The starting design was an antibody Fv directed at the delta subunit of a putative methyl-viologen-reducing hydrogenase from Carboxydothermus. All structures and effects on binding here are a prediction model's presumably sensible guesses, not measurements.

Target: MTAKILIYQCSYCSYLTFDLLSQYKISLPDNIVLTDLPCTGTISVNMLLEAVENGFEKVFVLGGTGNDCRFLKGSQRAQKRVEEAVKILKEIGYDRATIAFYGLKPGDVDSLKNILSTI

Starting design: VH: QVQLVQSGAEVKKPGSSVKVSCKASGGFSNIRSINWVRQAPGQGLEWMGGIKLIYGYINYAQKFQGRVTITADKSTSTAYMELSSLRSEDTAVYYCARVPKPRRGYEPGMDVWGQGTTVTVSS VL: QSVLTQPPSASGTPGQRVTISCSGSSSNIGIYAVNWYQQLPGTAPKLLIYDNNKRPSGVPDRFSGSKSGTSASLAISGLQSEDEADYYCAATSPFGTRTVFGGGIKLTVL

In silico complex, binder last:
């Protein structure tokens, strides 16, 4: 079975970039579940851990970065929650899942392509 | 030498509550979670809920949601399960069981079980 | 009703190989580790198989587990009279606090 990947994305920072990928005829692999959020700052540590409990082997949060993100404070909050979720996985000794945060500027198709190629 | 030692048998009336304790003699340091499993007379094993000891996250089986409360006290290395609004069908042996922290990347099962606590609900 | 399906009983004769089945779904066995428990009358369950096919120390190698898709199996080779017990499959979430059990199977050794 192909590994299940969950991507949480920001409506303003990464959603438009995924839309641009479609214009460049770059398709998402079928094993990716893409979940659109109005603000990644609504992601809790518990949401990330529940995704692992539901069988996702990779759980990624695509948030904004720098002055280009309308919701930068929310993205910074999401990054800290990802870091705490990663710490919890280590402390309970679970090594069959990856939780990570990626910062993405709106419209940065090249960075998104690179992220998708490495996952 | 980890042992889970449970509190003694209880006889309860319908509508009351019971709180069962489960003390980890070696402490909580090598325990990923404590789980509660019950077994009615002549019946199978039924998972009730569990608690992750590192950050206190609790899962309850849907059947018991609203009636069961699971807690842990790290200072005494004791987990608790409280079942409220008891009915005659809650008559069962109640077990606690640990899932240990893995050491080699294998996913562990419930490798240590308490001796069981018999709860009898009758008028 | 149990979440995982096991036949209610099985039997075998000493020396025989017996296979005990456990059926689940893509939401449990398909994504979770499978464990097997042996329960002798009047005792707490004992872990027999973990992580689909691993044996704890002290469990004889005539016990083996396997998993395929949404189903799991426990095989007992060289059946012995002391193997007469109830056997439960379980699927356990990665953090060990979301567990579903089979209904159990009573194995009789004739």
């Amino acid at each position: 079975m192909t590994a299940k990947i969950l991507i949480y994305q920001c409506s303003y920072c990464s959603y438009l970039t995924f839309d641009l990928l479609s214009q460049y005829k770059i398709s998402l692999p079928d094993n990716i579940v893409l979940t659109d959020l109005p603000c990644t700052g609504t992601i809790s540590v518990n949401m990330l851990l529940e995704a692992v409990e539901n069988g996702f082997e990779k759980v990624f949060v695509l948030g904004g970065t720098g002055n280009d993100c309308r919701f930068l404070k929310g993205s910074q909050r999401a990054q800290k929650r990802v870091e705490e979720a990663v710490k919890i996985l280590k402390e309970i000794g679970y090594d069959r899942a990856t939780i990570a945060f990626y910062g993405l500027k709106p419209g940065d198709v090249d960075s998104l392509k690179n992220i998708l190629s490495t996952i | 030498q980890v042992q889970l030692v449970q509190s003694g048998a209880e006889v309860k009336k319908p509508g009351s509550s019971v709180k069962v304790s489960c003390k980890a003699s070696g402490g909580f340091s090598n325990i990923r979670s404590i789980n509660w499993v019950r077994q009615a007379p002549g019946q199978g094993l039924e998972w009730m809920g569990g608690i992750k000891l590192i950050y206190g996250y609790i899962n309850y089986a849907q059947k018991f949601q609203g009636r069961v409360t699971i807690t842990a006290d790290k200072s005494t290395s004791t987990a608790y399960m409280e079942l409220s609004s008891l009915r005659s069908e809650d008559t069962a042996v109640y077990y606690c069981a640990r899932v240990p922290k893995p050491r080699r990347g294998y996913e562990p099962g419930m490798d240590v079980w308490g001796q069981g606590t018999t709860v009898t609900v009758s008028s | 009703q149990s979440v995982l399906t096991q036949p209610p009983s099985a039997s075998g004769t000493p020396g025989q190989r017996v296979t005990i089945s456990c059926s689940g779904s893509s939401s449990n066995i398909g994504i979770y580790a499978v464990n097997w428990y042996q329960q002798l009358p009047g005792t707490a369950p004992k872990l027999l198989i973990y992580d689909n096919n691993k044996r704890p120390s002290g469990v004889p190698d005539r016990f083996s587990g396997s998993k395929s898709g949404t189903s799991a199996s426990l095989a007992i080779s060289g059946l012995q009279s002391e193997d007469e017990a109830d056997y439960y499959c379980a699927a356990t979430s990665p953090f060990g606090t979301r567990t579903v059990f089979g209904g159990g199977i009573k194995l009789t050794v004739l």

H: and L: mark the binder's heavy and light chains, each numbered sequentially. Residues without a prefix belong to the target.

The heavy chain lay against a helix and its following loop, from Ile88 to Arg96. The light chain gathered around Glu53, which accepted hydrogen bonds from L:Tyr32 and L:Ser93, while L:Pro94 and L:Phe95 covered a hydrophobic patch around Val52. Salt bridges joined H:Lys52 to Glu53, L:Arg98 to Glu50 and L:Asp51 to Arg96.

## Mutant 1: H:55

Changing H:tyrosine 55 to aspartate gave a poorer predicted binder. In CDR-H2, the tyrosine had rested on Leu49 and Ile88. The mutant could not be placed reliably, but a short, charged side chain probably suited these hydrophobic neighbors badly.

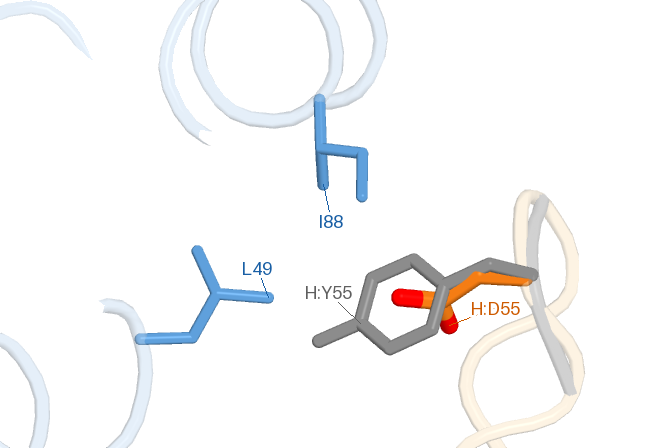
H:tyrosine 55 to aspartate is overlaid on the earlier pose near Leu49 and Ile88, with the old side chain gray, the new one orange and target residues blue. In every panel, a dashed line is a polar contact in that particular model; the discussion ignores those that don't recur across predictions.

## Mutant 2: H:106, L:32, L:93 and L:95

This mutant combined H:tyrosine 106 to glutamate, L:tyrosine 32 to arginine, L:serine 93 to arginine and L:phenylalanine 95 to tyrosine, and predicted affinity fell. H:Tyr106 had only grazed Arg96, but the other three had all engaged Glu53. No dependable pose emerged. The arginines may have crowded that site despite their complementary charge, or the new hydroxyl may have disturbed the hydrophobic patch.

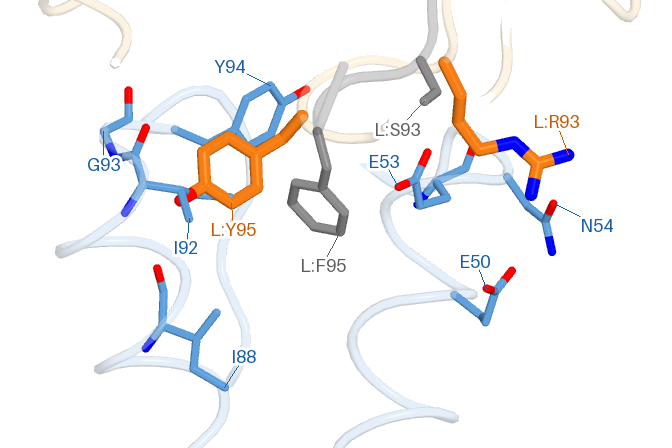
L:phenylalanine 95 to tyrosine and L:serine 93 to arginine are overlaid on the earlier pose near Glu53, Ile92 and Tyr94.

## Mutant 3: H:54 and H:55

Pairing H:isoleucine 54 to methionine with H:tyrosine 55 to phenylalanine was disfavored by the calculation. The isoleucine had touched Glu91 and Ile92, next to the tyrosine's site on Leu49 and Ile88. Both replacements were conservative and the new pose was uncertain, so the contacts left this loss unexplained.

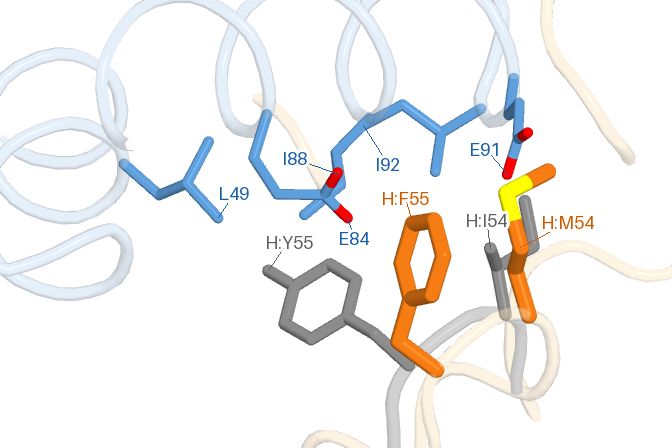
H:tyrosine 55 to phenylalanine and H:isoleucine 54 to methionine are overlaid on the earlier pose near Leu49, Ile88 and Ile92.

## Mutant 4: H:55, H:107, L:31 and L:94

With H:tyrosine 55 to methionine, H:glutamate 107 to leucine, L:isoleucine 31 to leucine and L:proline 94 to valine, the Fv was expected to be a weaker binder. The original residues had packed against Leu49 and Ile88, Tyr94 and Arg96, Asn54 and Gly55, and Val52 and Tyr94, respectively. Hydrophobic replacements apparently could not preserve that fit, though no reliable pose was found and no single mutation could be blamed.

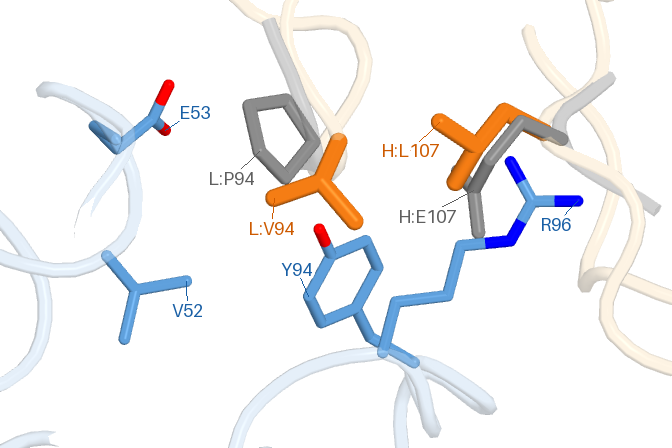
L:proline 94 to valine and H:glutamate 107 to leucine are overlaid on the earlier pose near Val52, Tyr94 and Arg96.

## Mutant 5: H:54 and H:57

Predicted affinity fell with H:isoleucine 54 to leucine plus H:tyrosine 57 to phenylalanine. Phenylalanine lacked the hydroxyl for the hydrogen bond to Glu50, and leucine's different branching may have fitted Glu91 and Ile92 less well. With the pose unresolved, either explanation remained possible.

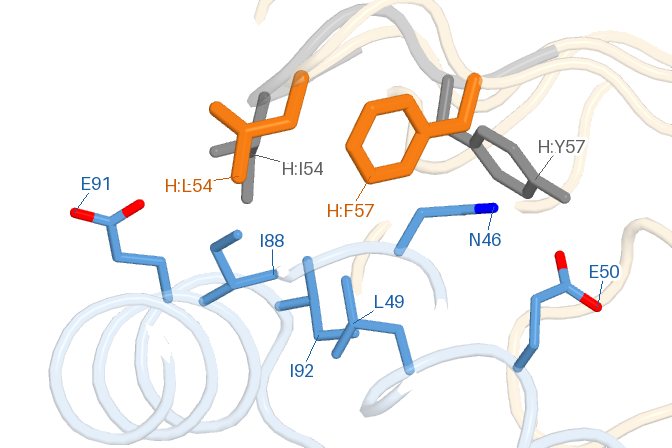
H:tyrosine 57 to phenylalanine and H:isoleucine 54 to leucine appear with Glu50, Glu91 and Ile92.

## Mutant 6: H:32

Mutating H:arginine 32 to glutamine made the design less likely to bind, by the model. This CDR-H1 arginine had donated a hydrogen bond to the Ile92 backbone. The mutant had no trustworthy pose, leaving it unclear whether that bond accounted for the difference.

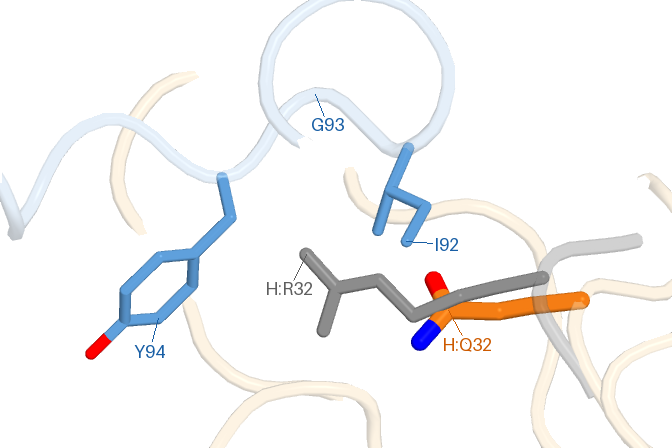
H:arginine 32 to glutamine is shown beside Ile92, Gly93 and Tyr94.

## Mutant 7: H:106 and L:95

Combining H:tyrosine 106 to aspartate with L:phenylalanine 95 to leucine gave a better predicted binder, which replaced the start as the current lead. Leucine kept most of the ring's packing, traded Leu89 for Tyr94 and made a backbone hydrogen bond to Glu53. Aspartate, like tyrosine, only brushed Arg96, while L:Lys54 brought a potentially repulsive charge near that arginine. Better seating of CDR-L3 or attraction between the aspartate and Arg96 could have contributed.

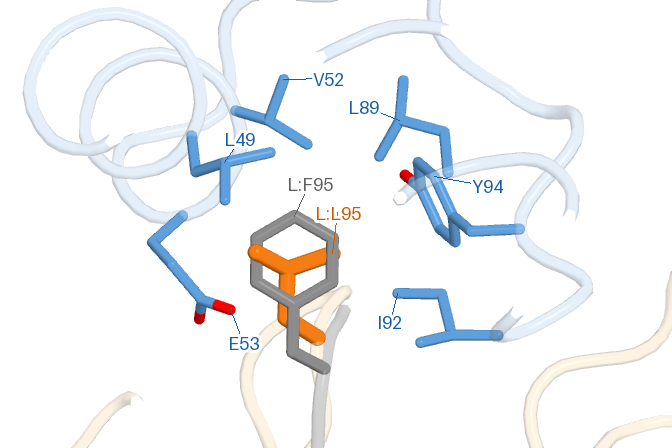
L:phenylalanine 95 to leucine is shown among Leu49, Val52, Glu53, Leu89, Ile92 and Tyr94.

## Mutant 8: L:94

On changing L:proline 94 to tryptophan, predicted affinity fell sharply. Proline had nestled against Val52, Glu53 and Tyr94, and the model found no convincing placement for the mutant. The indole was probably too bulky, and losing proline may also have loosened CDR-L3.

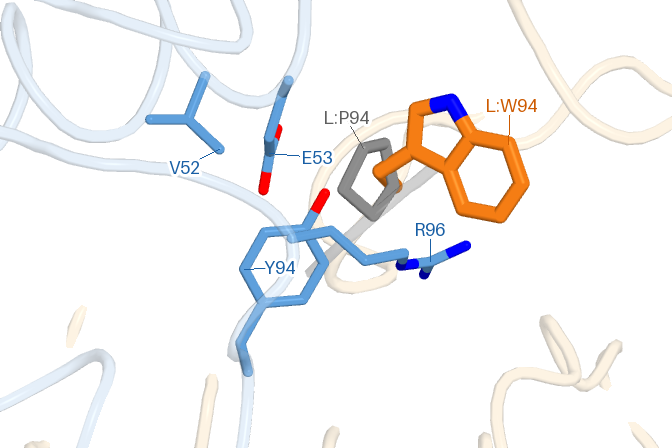
L:proline 94 to tryptophan appears with Val52, Glu53, Tyr94 and Arg96.

## Mutant 9: L:96

Changing L:glycine 96 to asparagine left predicted affinity about level, and the mutation was not kept. Both residues made only glancing contact with Glu53, suggesting a peripheral position.

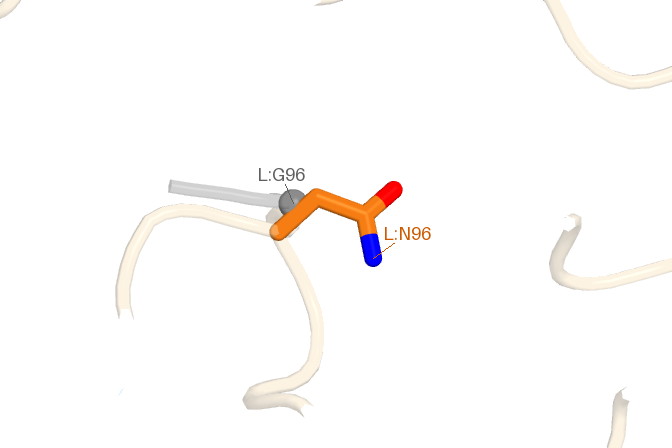
L:glycine 96 to asparagine is shown with no target residue near enough to draw.

## Mutant 10: H:32

The calculation favored H:arginine 32 to proline, and this became the current lead. Proline gave up the bond to Ile92 and made no persistent contact. Elsewhere, H:Tyr57 gained packing on Glu53 and a hydrogen bond to the Glu50 backbone, and H:Glu107 bonded to Tyr94, while H:Ile54 left Glu91 and L:Leu95 left Ile92. Since glutamine had fared worse in the starting design, the benefit may have come from proline's effect on loop shape.

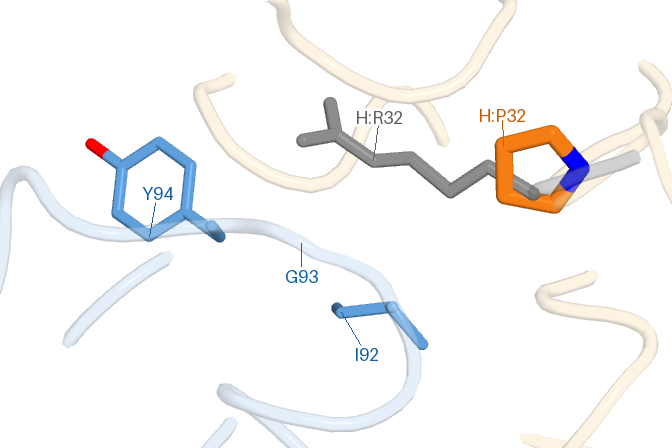
H:arginine 32 to proline is shown beside Ile92, Gly93 and Tyr94.

## Mutant 11: H:52

With H:lysine 52 to leucine, the design was expected to be a stronger binder and was carried forward. By this stage the lysine lay against Ile92, without its initial salt bridge. Leucine kept that contact, plausibly sparing the cost of burying an unpaired charge. H:Pro32 also reached Ile92, while H:Tyr57 lost its bond to the Glu50 backbone.

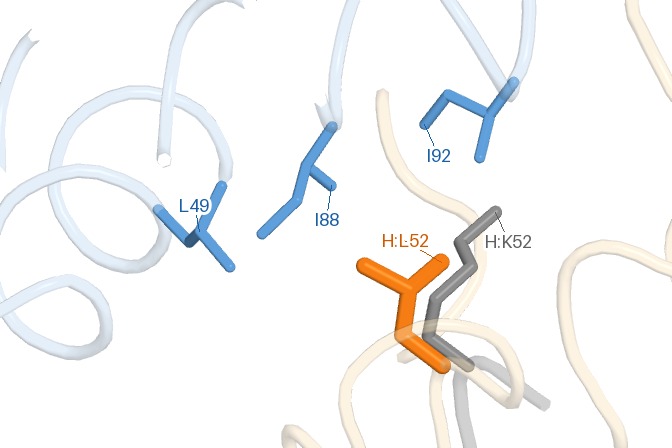
H:lysine 52 to leucine appears with Leu49, Ile88 and Ile92.

## Mutant 12: H:57

Mutating H:tyrosine 57 to lysine produced a comparable predicted binder, so the current lead stood. Tyrosine had hydrogen-bonded to Glu50 and lain across Asn46, Leu49, Glu50 and Glu53. Lysine packed less widely but formed a salt bridge with Glu50, and both it and H:Tyr55 bonded to Asn46. These changes seemingly balanced out.

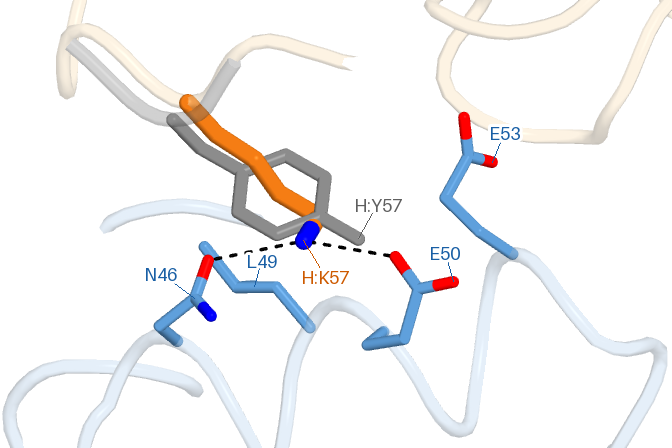
H:tyrosine 57 to lysine is shown with Asn46, Leu49, Glu50 and Glu53.

## Mutant 13: L:98

The calculation was roughly indifferent to L:arginine 98 to isoleucine, which was not retained. Arginine had made a salt bridge with Glu50 and hydrogen bonds to Asn54 and the Glu53 backbone, whereas isoleucine scarcely reached Glu53. The contacts did not explain why this cost so little.

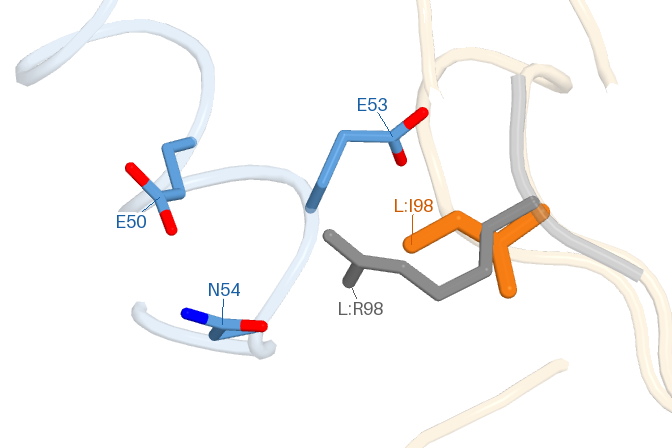
L:arginine 98 to isoleucine appears with Glu50, Glu53 and Asn54.

## Mutant 14: H:55

After H:tyrosine 55 to arginine, the design was about as likely to bind, by the model, and the current lead stayed. Arginine preserved the packing on Val45, Leu49 and Ile88, presumably through the long aliphatic stem that aspartate lacked. It added a hydrogen bond to Asn46 and a salt bridge with Glu84. H:Lys101 bonded to the Glu91 backbone and H:Glu107 settled against Tyr94, but H:Leu52 lost Ile92.

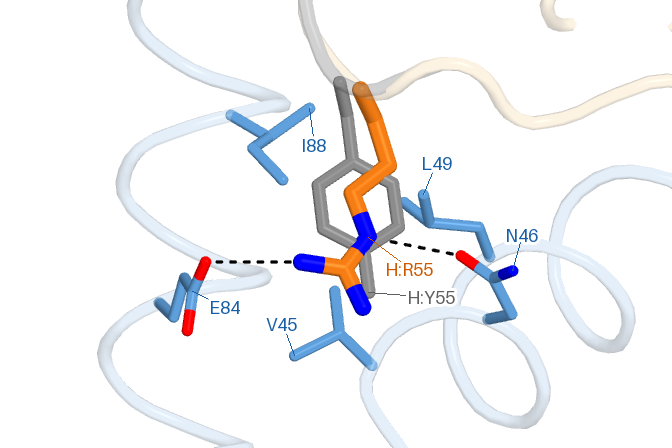
H:tyrosine 55 to arginine is shown with Val45, Asn46, Leu49, Glu84 and Ile88.

## Mutant 15: H:32, H:55, H:101 and H:102

This mutant combined H:proline 32 to arginine, H:tyrosine 55 to arginine, H:lysine 101 to tyrosine and H:proline 102 to serine. Predicted affinity rose, and all four were kept.

H:Arg32 retained proline's contact with Ile92 and restored the bond to its backbone, while H:Arg55 again kept the hydrophobic packing and bonded to Asn46. In CDR-H3, tyrosine extended lysine's packing from Ile92 to Glu91. Where proline had leaned on Gly93 and Tyr94, serine hydrogen-bonded to the backbones of Ile92 and Gly93. H:Glu107 exchanged its Tyr94 bond for packing, H:Tyr57 lost Leu49, and L:Leu95 lost Val52.

Because H:Arg55 alone had been neutral, the gain probably needed one or more of the other mutations. Serine, with a backbone NH and a hydroxyl that proline lacks, was a plausible contributor but was never tested alone.

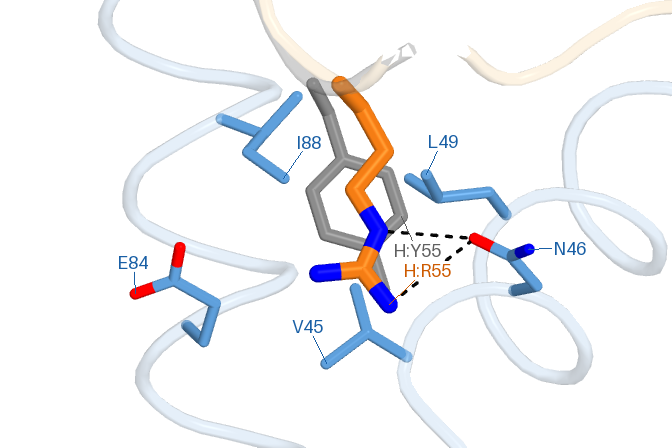
H:tyrosine 55 to arginine is shown in the combined mutant with Val45, Asn46, Leu49, Glu84 and Ile88.

## What the predictions favored

Mutant 15 was the best overall, a far better predicted binder than the start, with a confidently modelled interface. It differed from the start by H:Leu52, H:Arg55, H:Tyr101, H:Ser102, H:Asp106 and L:Leu95.

Final design: VH: QVQLVQSGAEVKKPGSSVKVSCKASGGFSNIRSINWVRQAPGQGLEWMGGILLIRGYINYAQKFQGRVTITADKSTSTAYMELSSLRSEDTAVYYCARVPYSRRGDEPGMDVWGQGTTVTVSS VL: QSVLTQPPSASGTPGQRVTISCSGSSSNIGIYAVNWYQQLPGTAPKLLIYDNNKRPSGVPDRFSGSKSGTSASLAISGLQSEDEADYYCAATSPLGTRTVFGGGIKLTVL

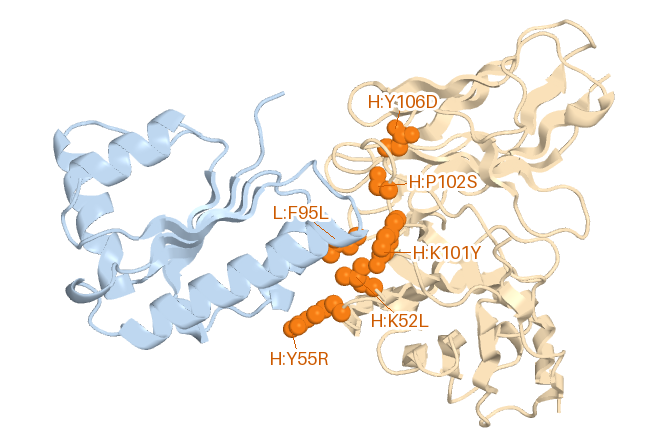
The final complex is shown with the target pale blue, the binder pale orange and side chains that differ from the start as orange spheres.

The predictions favored compact hydrophobic residues, L:Pro94 and L:Leu95, over Leu49, Val52 and Tyr94, with L:Tyr32, L:Ser93 and L:Thr97 hydrogen-bonding to Glu53. In the best model, the donors H:Arg32 and H:Ser102 held the backbone around Ile92 beside the H:Tyr101 ring, while H:Gly105 and the acidic H:Glu107 and L:Asp51 met Arg96.

The model preferred leucine to an unpaired lysine at H:52. It accepted tyrosine or arginine at H:55, both long enough to cover Leu49 and Ile88, and tyrosine or lysine at H:57, both offering a polar tip near Glu50. Added salt bridges did not by themselves raise predicted affinity. The changes to avoid, by these calculations, were a short acid at H:55, glutamine at H:32 and, above all, a bulky aromatic at L:94.